Side-chain changes in a minibinder designed against DinB

The target is the damage-inducible protein DinB from Alphaproteobacteria.

Target sequence: MSGYAPIAIELSRYNQWQNEKLFGALAELPREELTRPRGMFFGDMAATLDHILMVDTHLFGYIQGVMPPPFDAKSRIETEFDNLRAARIGLDARLRLACESAVPGWFDETIVMPSGRRMPRSFWWSQLFNHATHHRSQVTSELTHMGVDYGNTDMPYNPLTQFPAP

Starting binder sequence: MTIDEFIEKKAESGLSLSQIADAAIKFLLDRGEVTIKDVIFGPGEKVDESLKKIVKLAKEKRAAQ

Predicted complex (target, then binder):
């Protein structure tokens, strides 16, 4: 499966790019907008973003073959958004480093969950990126309704892409 | 130079927060202050402290506008 590494690198760069822009747009909003109840599955935009970070951190632990580190559950809008943003930035840089540093065969190795479920690392990386994109779209849908510009979401426009425009 | 001085210099150069985070991690790795294991597998106290600094810089920049 030597072909998954370029895909993982591309998706890790896309994930970093999208989170950078999304959190940048959110940082400009009044803090109460981030926790305002909406018809979202997790209630509000901050809760949705916290959920992504929690799942990413948990999956990243399993992807590395270790127990997941403890989650930072200290989320309050004034202090918690800045902490959430810092954690997001740091995790994305680490996710990207992991994908870019992978040796041949790393993505093919099977990770066995405590439940006994067996999947290759490529499956768990795919779940991580797919899950994150799913929930980010819930947040960007709310931003669209608010008239807030969160930028371009199309993967080919990522300035970090491995595949520069012709 | 120190990691704090490095981050301040990069912030002055107009890099995004993610670009500064990537550069800060590379800076610490290149100097041997952290290992790839510390960054990927562990809490990496120096990495965590540097990332909090980056967010603080973003907050200060926003307040100045």
């Amino acid at each position: 499966m030597s072909g998954y590494a370029p895909i993982a690198i591309e998706l890790s760069r896309y994930n970093q790019w999208q989170n950078e822009k999304l959190f940048g747009a959110l940082a400009e909003l009044p803090r109460e907008e981030l926790t305002r109840p909406r018809g979202m599955f997790f209630g509000d935009m901050a809760a949705t973003l916290d959920h992504i970070l929690m799942v990413d951190t948990h999956l990243f632990g399993y992807i590395q073959g270790v127990m997941p580190p403890p989650f930072d559950a200290k989320s309050r809008i004034e202090t918690e958004f800045d902490n959430l943003r810092a954690a997001r930035i740091g995790l994305d840089a680490r996710l990207r480093l992991a994908c870019e540093s992978a040796v041949p065969g790393w993505f093919d190795e099977t990770i066995v969950m405590p439940s006994g479920r067996r999947m290759p690392r490529s499956f768990w990386w795919s779940q991580l990126f797919n899950h994150a994109t799913h929930h980010r779209s819930q947040v960007t849908s709310e931003l669209t309704h608010m008239g807030v510009d969160y930028g371009n979401t199309d993967m080919p426009y990522n300035p970090l892409t491995q595949f520069p425009a012709p | 130079m120190t990691i704090d001085e490095f981050i301040e210099k990069k912030a002055e150069s107009g890099l995004s927060l993610s670009q500064i985070a990537d550069a800060a991690i590379k800076f610490l790795l290149d100097r041997g202050e952290v290992t790839i294991k510390d960054v990927i597998f562990g809490p990496g106290e120096k990495v965590d402290e540097s990332l909090k600094k980056i967010v603080k810089l973003a907050k200060e920049k926003r307040a100045a506008q």

All structures and changes in binding described here come from computation, and none has been measured.

The first trial applies Asp38Glu/Ile40Leu to the starting binder, the initial reference. In its third helix, Asp38 has no lasting target contact, while Ile40 rests against the target's Phe60, Gln64, Leu97 and Ala98. Computed binding goes up greatly, and this variant becomes the reference. Glu38 also stays clear of the target. Leu40 keeps a backbone hydrogen bond to Gln64 and packs on Arg94, Leu97 and Ala98, and the binder's Ile36 now reaches Leu97. A better fit of leucine to this largely nonpolar patch is plausible, although the two mutations are not tested separately.

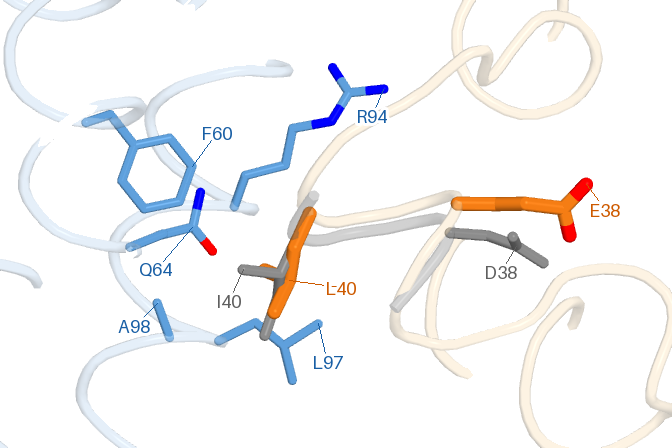
Asp38Glu/Ile40Leu near target Phe60, Gln64, Arg94, Leu97 and Ala98, with old side chains gray, new ones orange and target residues blue. Dashes in these pictures mark polar contacts in a single prediction; the discussion ignores those that don't recur across predictions.

The second trial, Val55His, alters a residue in the binder's fourth helix that lies against the target's Asp82, Arg85 and Ala86. The mutation is expected to reduce affinity sharply. Histidine still touches Asp82 and Ala86 but loses Arg85, and the binder's Arg62 stops packing on the target's Glu28. The ring may be too bulky for the space that valine fills.

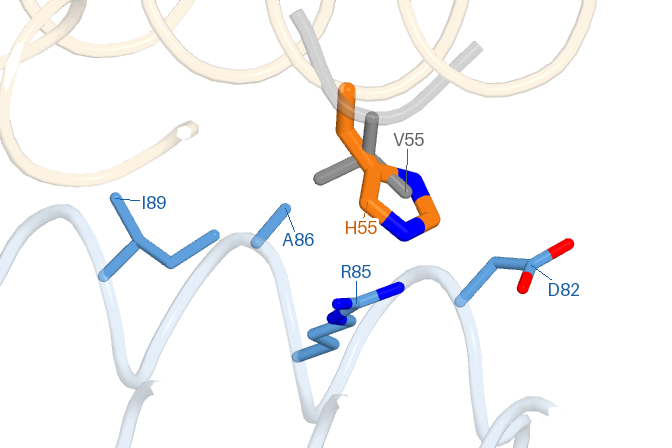
Val55His beside target Asp82, Arg85, Ala86 and Ile89.

Val55Leu, the third trial, places a longer aliphatic side chain at the same site. Computed binding falls steeply. Leucine retains all of valine's partners, but contacts shift elsewhere, and the binder's Asp48 loses its salt bridge to the target's Arg94. Taken with the histidine result, this suggests that extra bulk here changes how the helix sits.

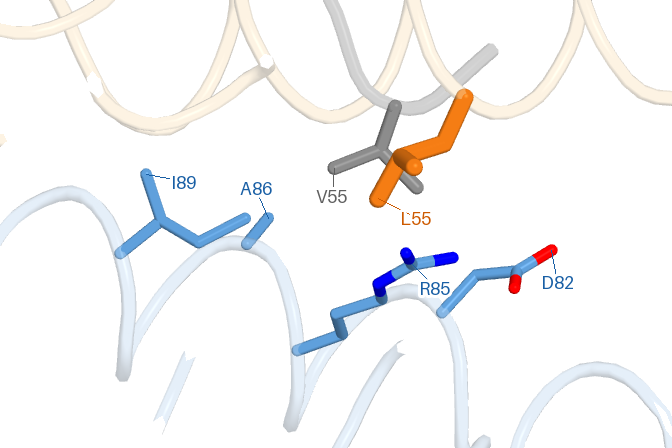
Val55Leu beside target Asp82, Arg85, Ala86 and Ile89.

In the fourth trial, Leu40Thr replaces the leucine lying on the target's Arg94, Leu97 and Ala98. A large reduction in affinity is expected. Threonine hydrogen-bonds to Gln64 but packs only on Leu97, which the binder's Ile36 no longer reaches. The polar contact apparently cannot make up for the lost nonpolar coverage.

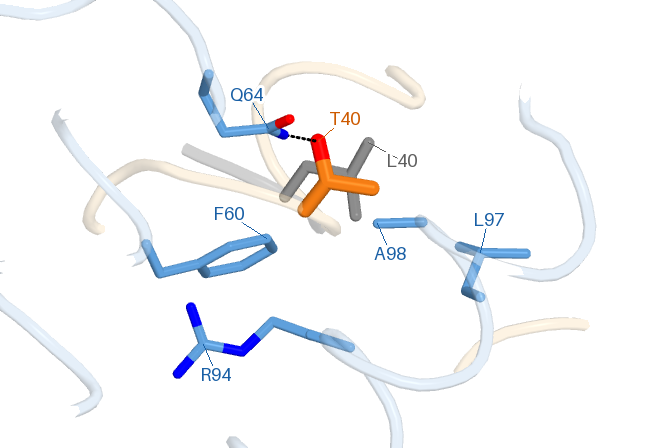
Leu40Thr with target Phe60, Gln64, Arg94, Leu97 and Ala98.

The fifth trial combines Val47Thr/Arg62Lys in the fourth helix. Val47 only grazes the target's Arg94, whereas Arg62 both packs and forms a salt bridge with the target's Glu28. Computed binding goes down. Thr47 remains marginal, and Lys62 keeps the salt bridge without the packing. Arginine's broad guanidinium group may suit Glu28 better, but the added polarity at position 47 could also be responsible.

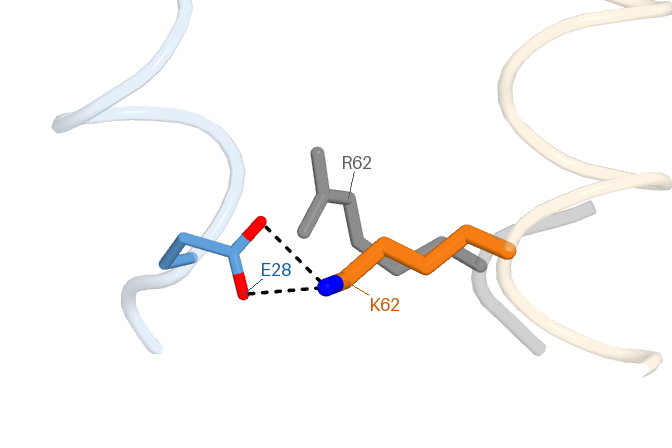
Arg62Lys opposite target Glu28.

The sixth trial is Val39Trp/Lys59Asn. The binder's Val39 touches the target's Leu97 and hydrogen-bonds to Arg94 through its backbone, while Lys59 pairs with the target's Asp82, close to the like-charged Arg31. The pair of mutations is expected to reduce affinity. Tryptophan spreads across Gly90, Ala93, Arg94 and Leu97, yet the binder's Ile36 loses Leu97, Leu40 its bond to Gln64, and Asp48 its salt bridge. Asn59 offers Asp82 only a neutral hydrogen bond. Either displacement by the large ring or loss of the charge could outweigh the added packing.

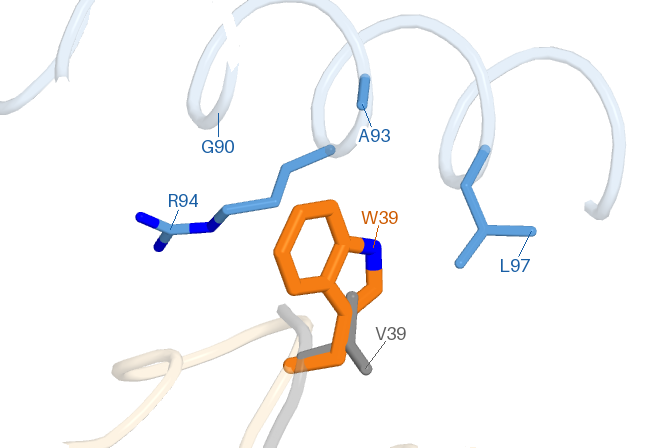
Val39Trp with target Gly90, Ala93, Arg94 and Leu97.

Ser18Asp, the seventh trial, concerns the binder's second helix. Ser18 sits against the target's Gln16 and Glu20, hydrogen-bonding to Glu20 through both backbone and side chain. With aspartate, computed binding goes down. The packing survives, but those bonds disappear, as does the backbone bond from the binder's Leu17 to Glu20. A hydroxyl donor has given way to a carboxylate, which probably repels the glutamate.

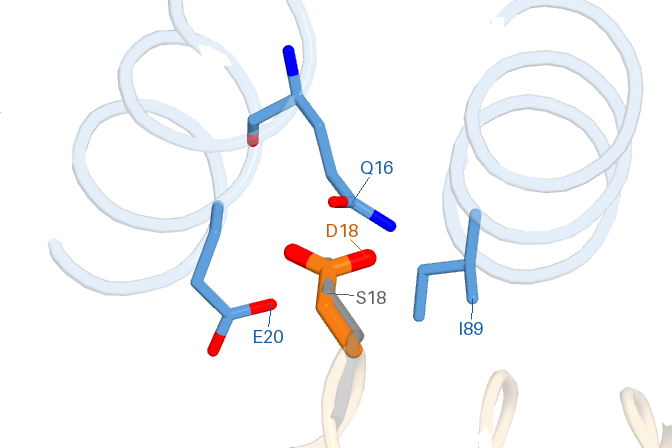
Ser18Asp near target Gln16, Glu20 and Ile89.

The eighth trial, Ser18Asn/Phe41Pro, changes that same serine along with a third-helix phenylalanine that rests on the target's Gln64 and Val66. Affinity is expected to drop greatly. The variant has no reliable predicted placement on the target, so its contacts cannot be read. Asparagine may fit poorly beside Glu20, and proline removes both an aromatic ring and a backbone NH, but their effects cannot be separated.

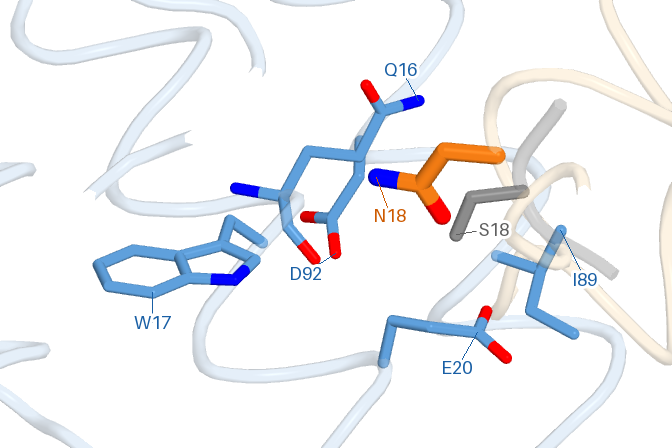
Ser18Asn, superimposed on the reference pose, with target Gln16, Trp17, Glu20, Ile89 and Asp92.

In the ninth trial, Leu40Glu puts a charge where leucine packs on the target's Arg94, Leu97 and Ala98. Computed binding goes down sharply, and the modelled binding position becomes uncertain. Although Arg94 is nearby, burying a carboxylate against leucine and alanine would probably cost more than an ion pair could return.

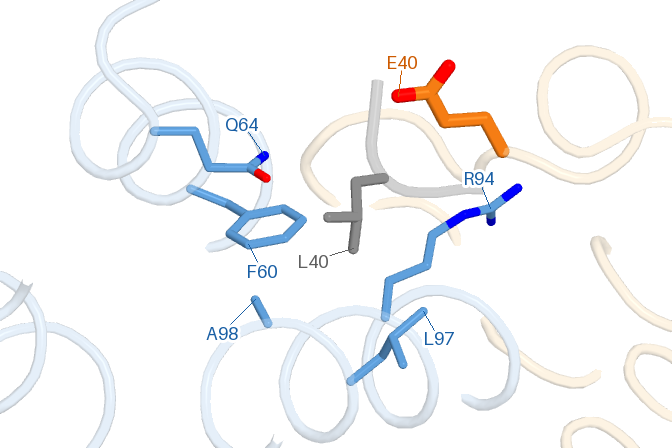
Leu40Glu, overlaid on the reference pose, with target Phe60, Gln64, Arg94, Leu97 and Ala98.

The tenth trial, Val39Ile/Leu40Phe, enlarges the neighboring binder residues that share the target's Leu97 and Arg94. The expected result is a large reduction in affinity. Ile39 keeps its backbone bond to Arg94 and packs there instead of on Leu97. Phe40 covers Phe60, Gln64, Leu97 and Ala98, much as the original isoleucine did, but lacks the backbone bond to Gln64, and the binder's Ile36 loses Leu97. Shape therefore seems to matter as well as hydrophobicity, though either mutation could be the cause.

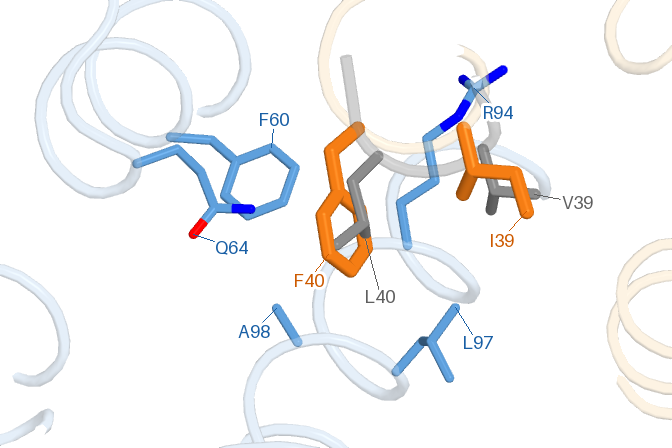
Val39Ile/Leu40Phe with target Phe60, Gln64, Arg94, Leu97 and Ala98.

Phe41Leu/Leu51Ile makes up the eleventh trial. Phe41 contacts the target's Gln64 and Val66, and Leu51, in the fourth helix, lies on the target's Gly90. Computed binding falls a long way, and no dependable arrangement of the complex emerges. Both substitutions preserve nonpolar character, so the loss of the flat ring or the branching of isoleucine near the backbone may be at issue.

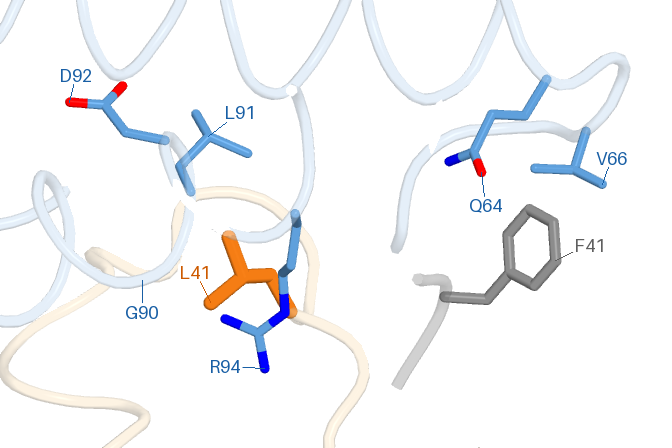
Phe41Leu, superimposed on the reference pose, with target Gln64, Val66, Gly90, Leu91, Asp92 and Arg94.

The twelfth trial changes only the leucine over the target's Gly90, as Leu51Lys. This is expected to reduce affinity severely, and the binder cannot be placed with confidence. Since glycine has no side chain, position 51 faces the target's helical backbone, where a long, charged residue would probably find little room and no acidic partner.

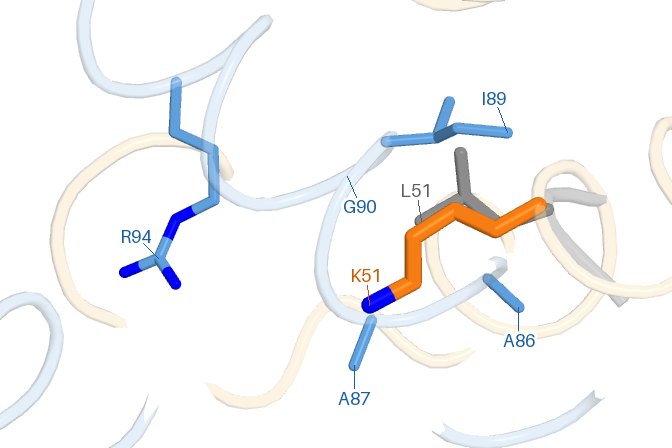
Leu51Lys near target Ala86, Ala87, Ile89, Gly90 and Arg94.

The thirteenth trial is Leu17Arg/Arg62Asn. The binder's Leu17 packs on the target's Ile89 and bonds to Glu20 through its backbone, and Arg62 pairs with the target's Glu28. Computed binding goes down greatly. Arg17 keeps leucine's contacts but also presses against the target's positively charged Arg85. Asn62 makes no persistent contact, and the salt bridge between the binder's Lys59 and the target's Asp82 is lost too. New repulsion and lost attraction may both contribute.

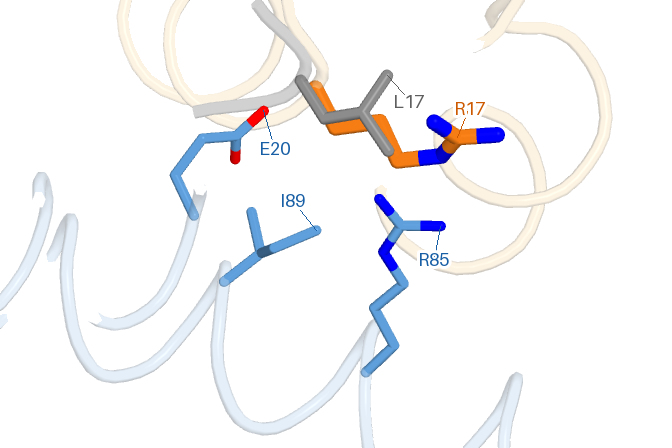
Leu17Arg with target Glu20, Arg85 and Ile89.

In the fourteenth trial, Leu51Ala trims the side chain facing the target's Gly90 to a methyl group. The mutation is expected to enhance affinity and is carried into a new reference. Ala51 packs on Ala86 and Ile89. The binder's Val47 now meets Gly90, Ile25 meets Ala93, and the Gly42 backbone bonds to Arg94, although the Leu40 bond to Gln64 and the Asp48 salt bridge are lost. The smaller residue probably lets the binder settle closer to the target helix, which would also fit the poor result with lysine.

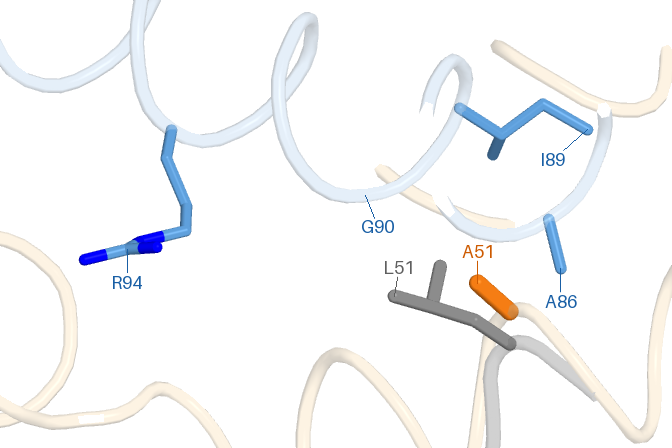
Leu51Ala with target Ala86, Ile89, Gly90 and Arg94.

The fifteenth trial, Asp22Ile, removes a second-helix aspartate that hydrogen-bonds to the target's Gln16 and forms a salt bridge with Arg96. Computed binding is essentially unchanged, and the reference keeps Asp22. Isoleucine packs on Ala93, Arg96 and Leu97, while the binder's Leu17 loses Ile89 and Leu40 regains its bond to Gln64. Nonpolar packing appears to compensate roughly for the polar interactions given up.

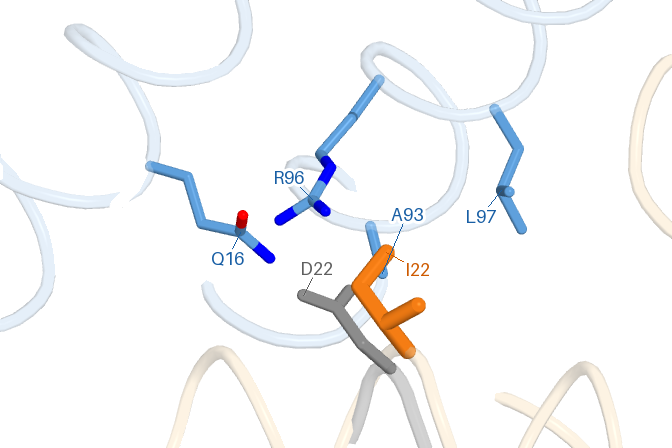
Asp22Ile among target Gln16, Ala93, Arg96 and Leu97.

Ser18Thr/Ala51Asn, the sixteenth trial, alters the serine bonded to the target's Glu20 and the alanine on its Ala86 and Ile89. These mutations are expected to reduce affinity. Thr18 keeps a side-chain bond to Glu20 but not the backbone one, and Asn51 touches only Ala86. The binder's Ile25 and Gly42 lose the contacts that arrived with alanine. This is consistent with a larger residue 51 pushing the helices apart, although threonine may share the cost.

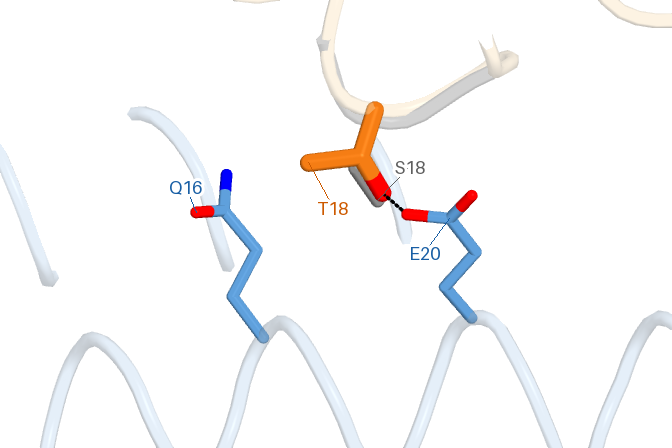
Ser18Thr beside target Gln16 and Glu20.

The seventeenth trial introduces Ala21Ser/Val47Ala. Ala21, in the binder's second helix, just brushes the target's Ile89 and Ala93, and Val47 now packs on the target's Gly90 and Arg94. Computed binding drops markedly. Ser21 remains in slight contact, Ala47 loses its hold on the target, and the binder's Ile25 and Gly42 again lose their partners. Shortening valine may leave a gap, while serine brings a hydroxyl into nonpolar surroundings.

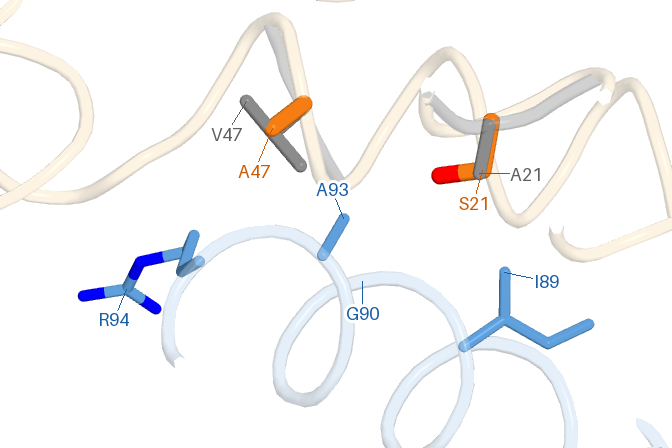
Ala21Ser/Val47Ala with target Ile89, Gly90, Ala93 and Arg94.

The eighteenth trial is Ile36Leu/Ala51Arg, at binder positions that touch the target's Leu97 and its Ala86 and Ile89, respectively. A large loss of affinity is expected, and no trustworthy binding position is found. Arginine probably fits no better than lysine did at position 51, though an effect of Leu36 cannot be excluded.

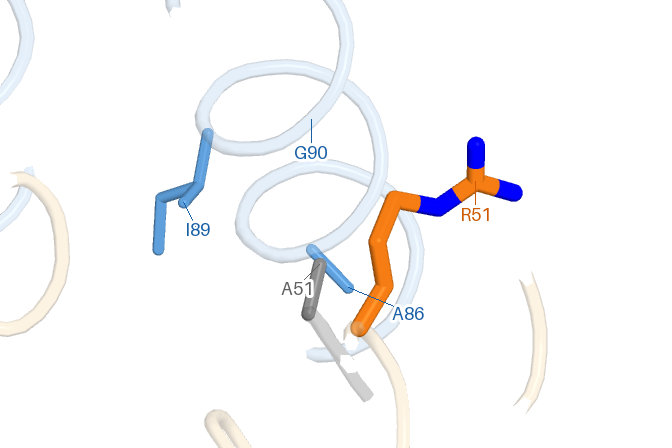
Ala51Arg facing target Ala86, Ile89 and Gly90.

The best design overall carries Asp38Glu/Ile40Leu/Leu51Ala. Its computed binding is far above that of the starting binder, and its interface is predicted with confidence.

Final binder sequence: MTIDEFIEKKAESGLSLSQIADAAIKFLLDRGEVTIKEVLFGPGEKVDESAKKIVKLAKEKRAAQ

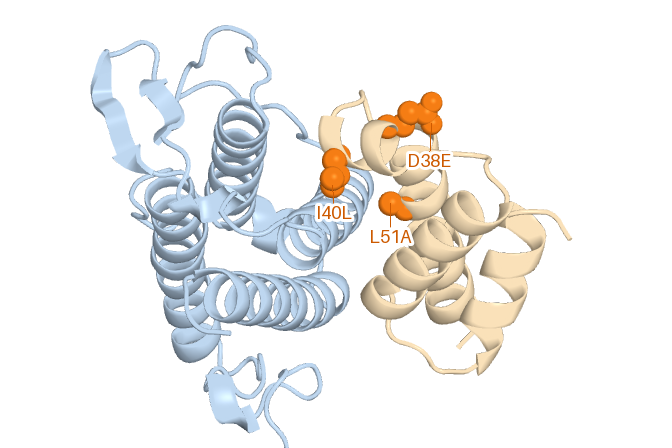
The final complex, with the target pale blue, the binder pale orange and the side chains that differ from the start as orange spheres.

The predictions favor a binder that lies close along the target helix running from Asp82 to Ala98, with nonpolar side chains matched to the available space. That means alanine at binder position 51, over the target's Ala86 and Ile89, valine rather than anything larger at 55, and leucine at 40, on the target's Leu97 and Ala98. The binder's Leu17, Ile36, Val39, Phe41 and Val47 complete the packing and are best retained, although they were changed only alongside other residues.

Around this core, the predictions favor a small hydrogen-bond donor, serine, at binder position 18 for the target's Glu20, and appear to prefer Lys59 and Arg62 opposite the target's Asp82 and Glu28. Position 22 accepts either aspartate or isoleucine. The features to avoid are bulk or charge at 51, extra bulk at 55, polar or charged residues at 40, an acid facing the target's Glu20 and, less certainly, a positive charge against its Arg85.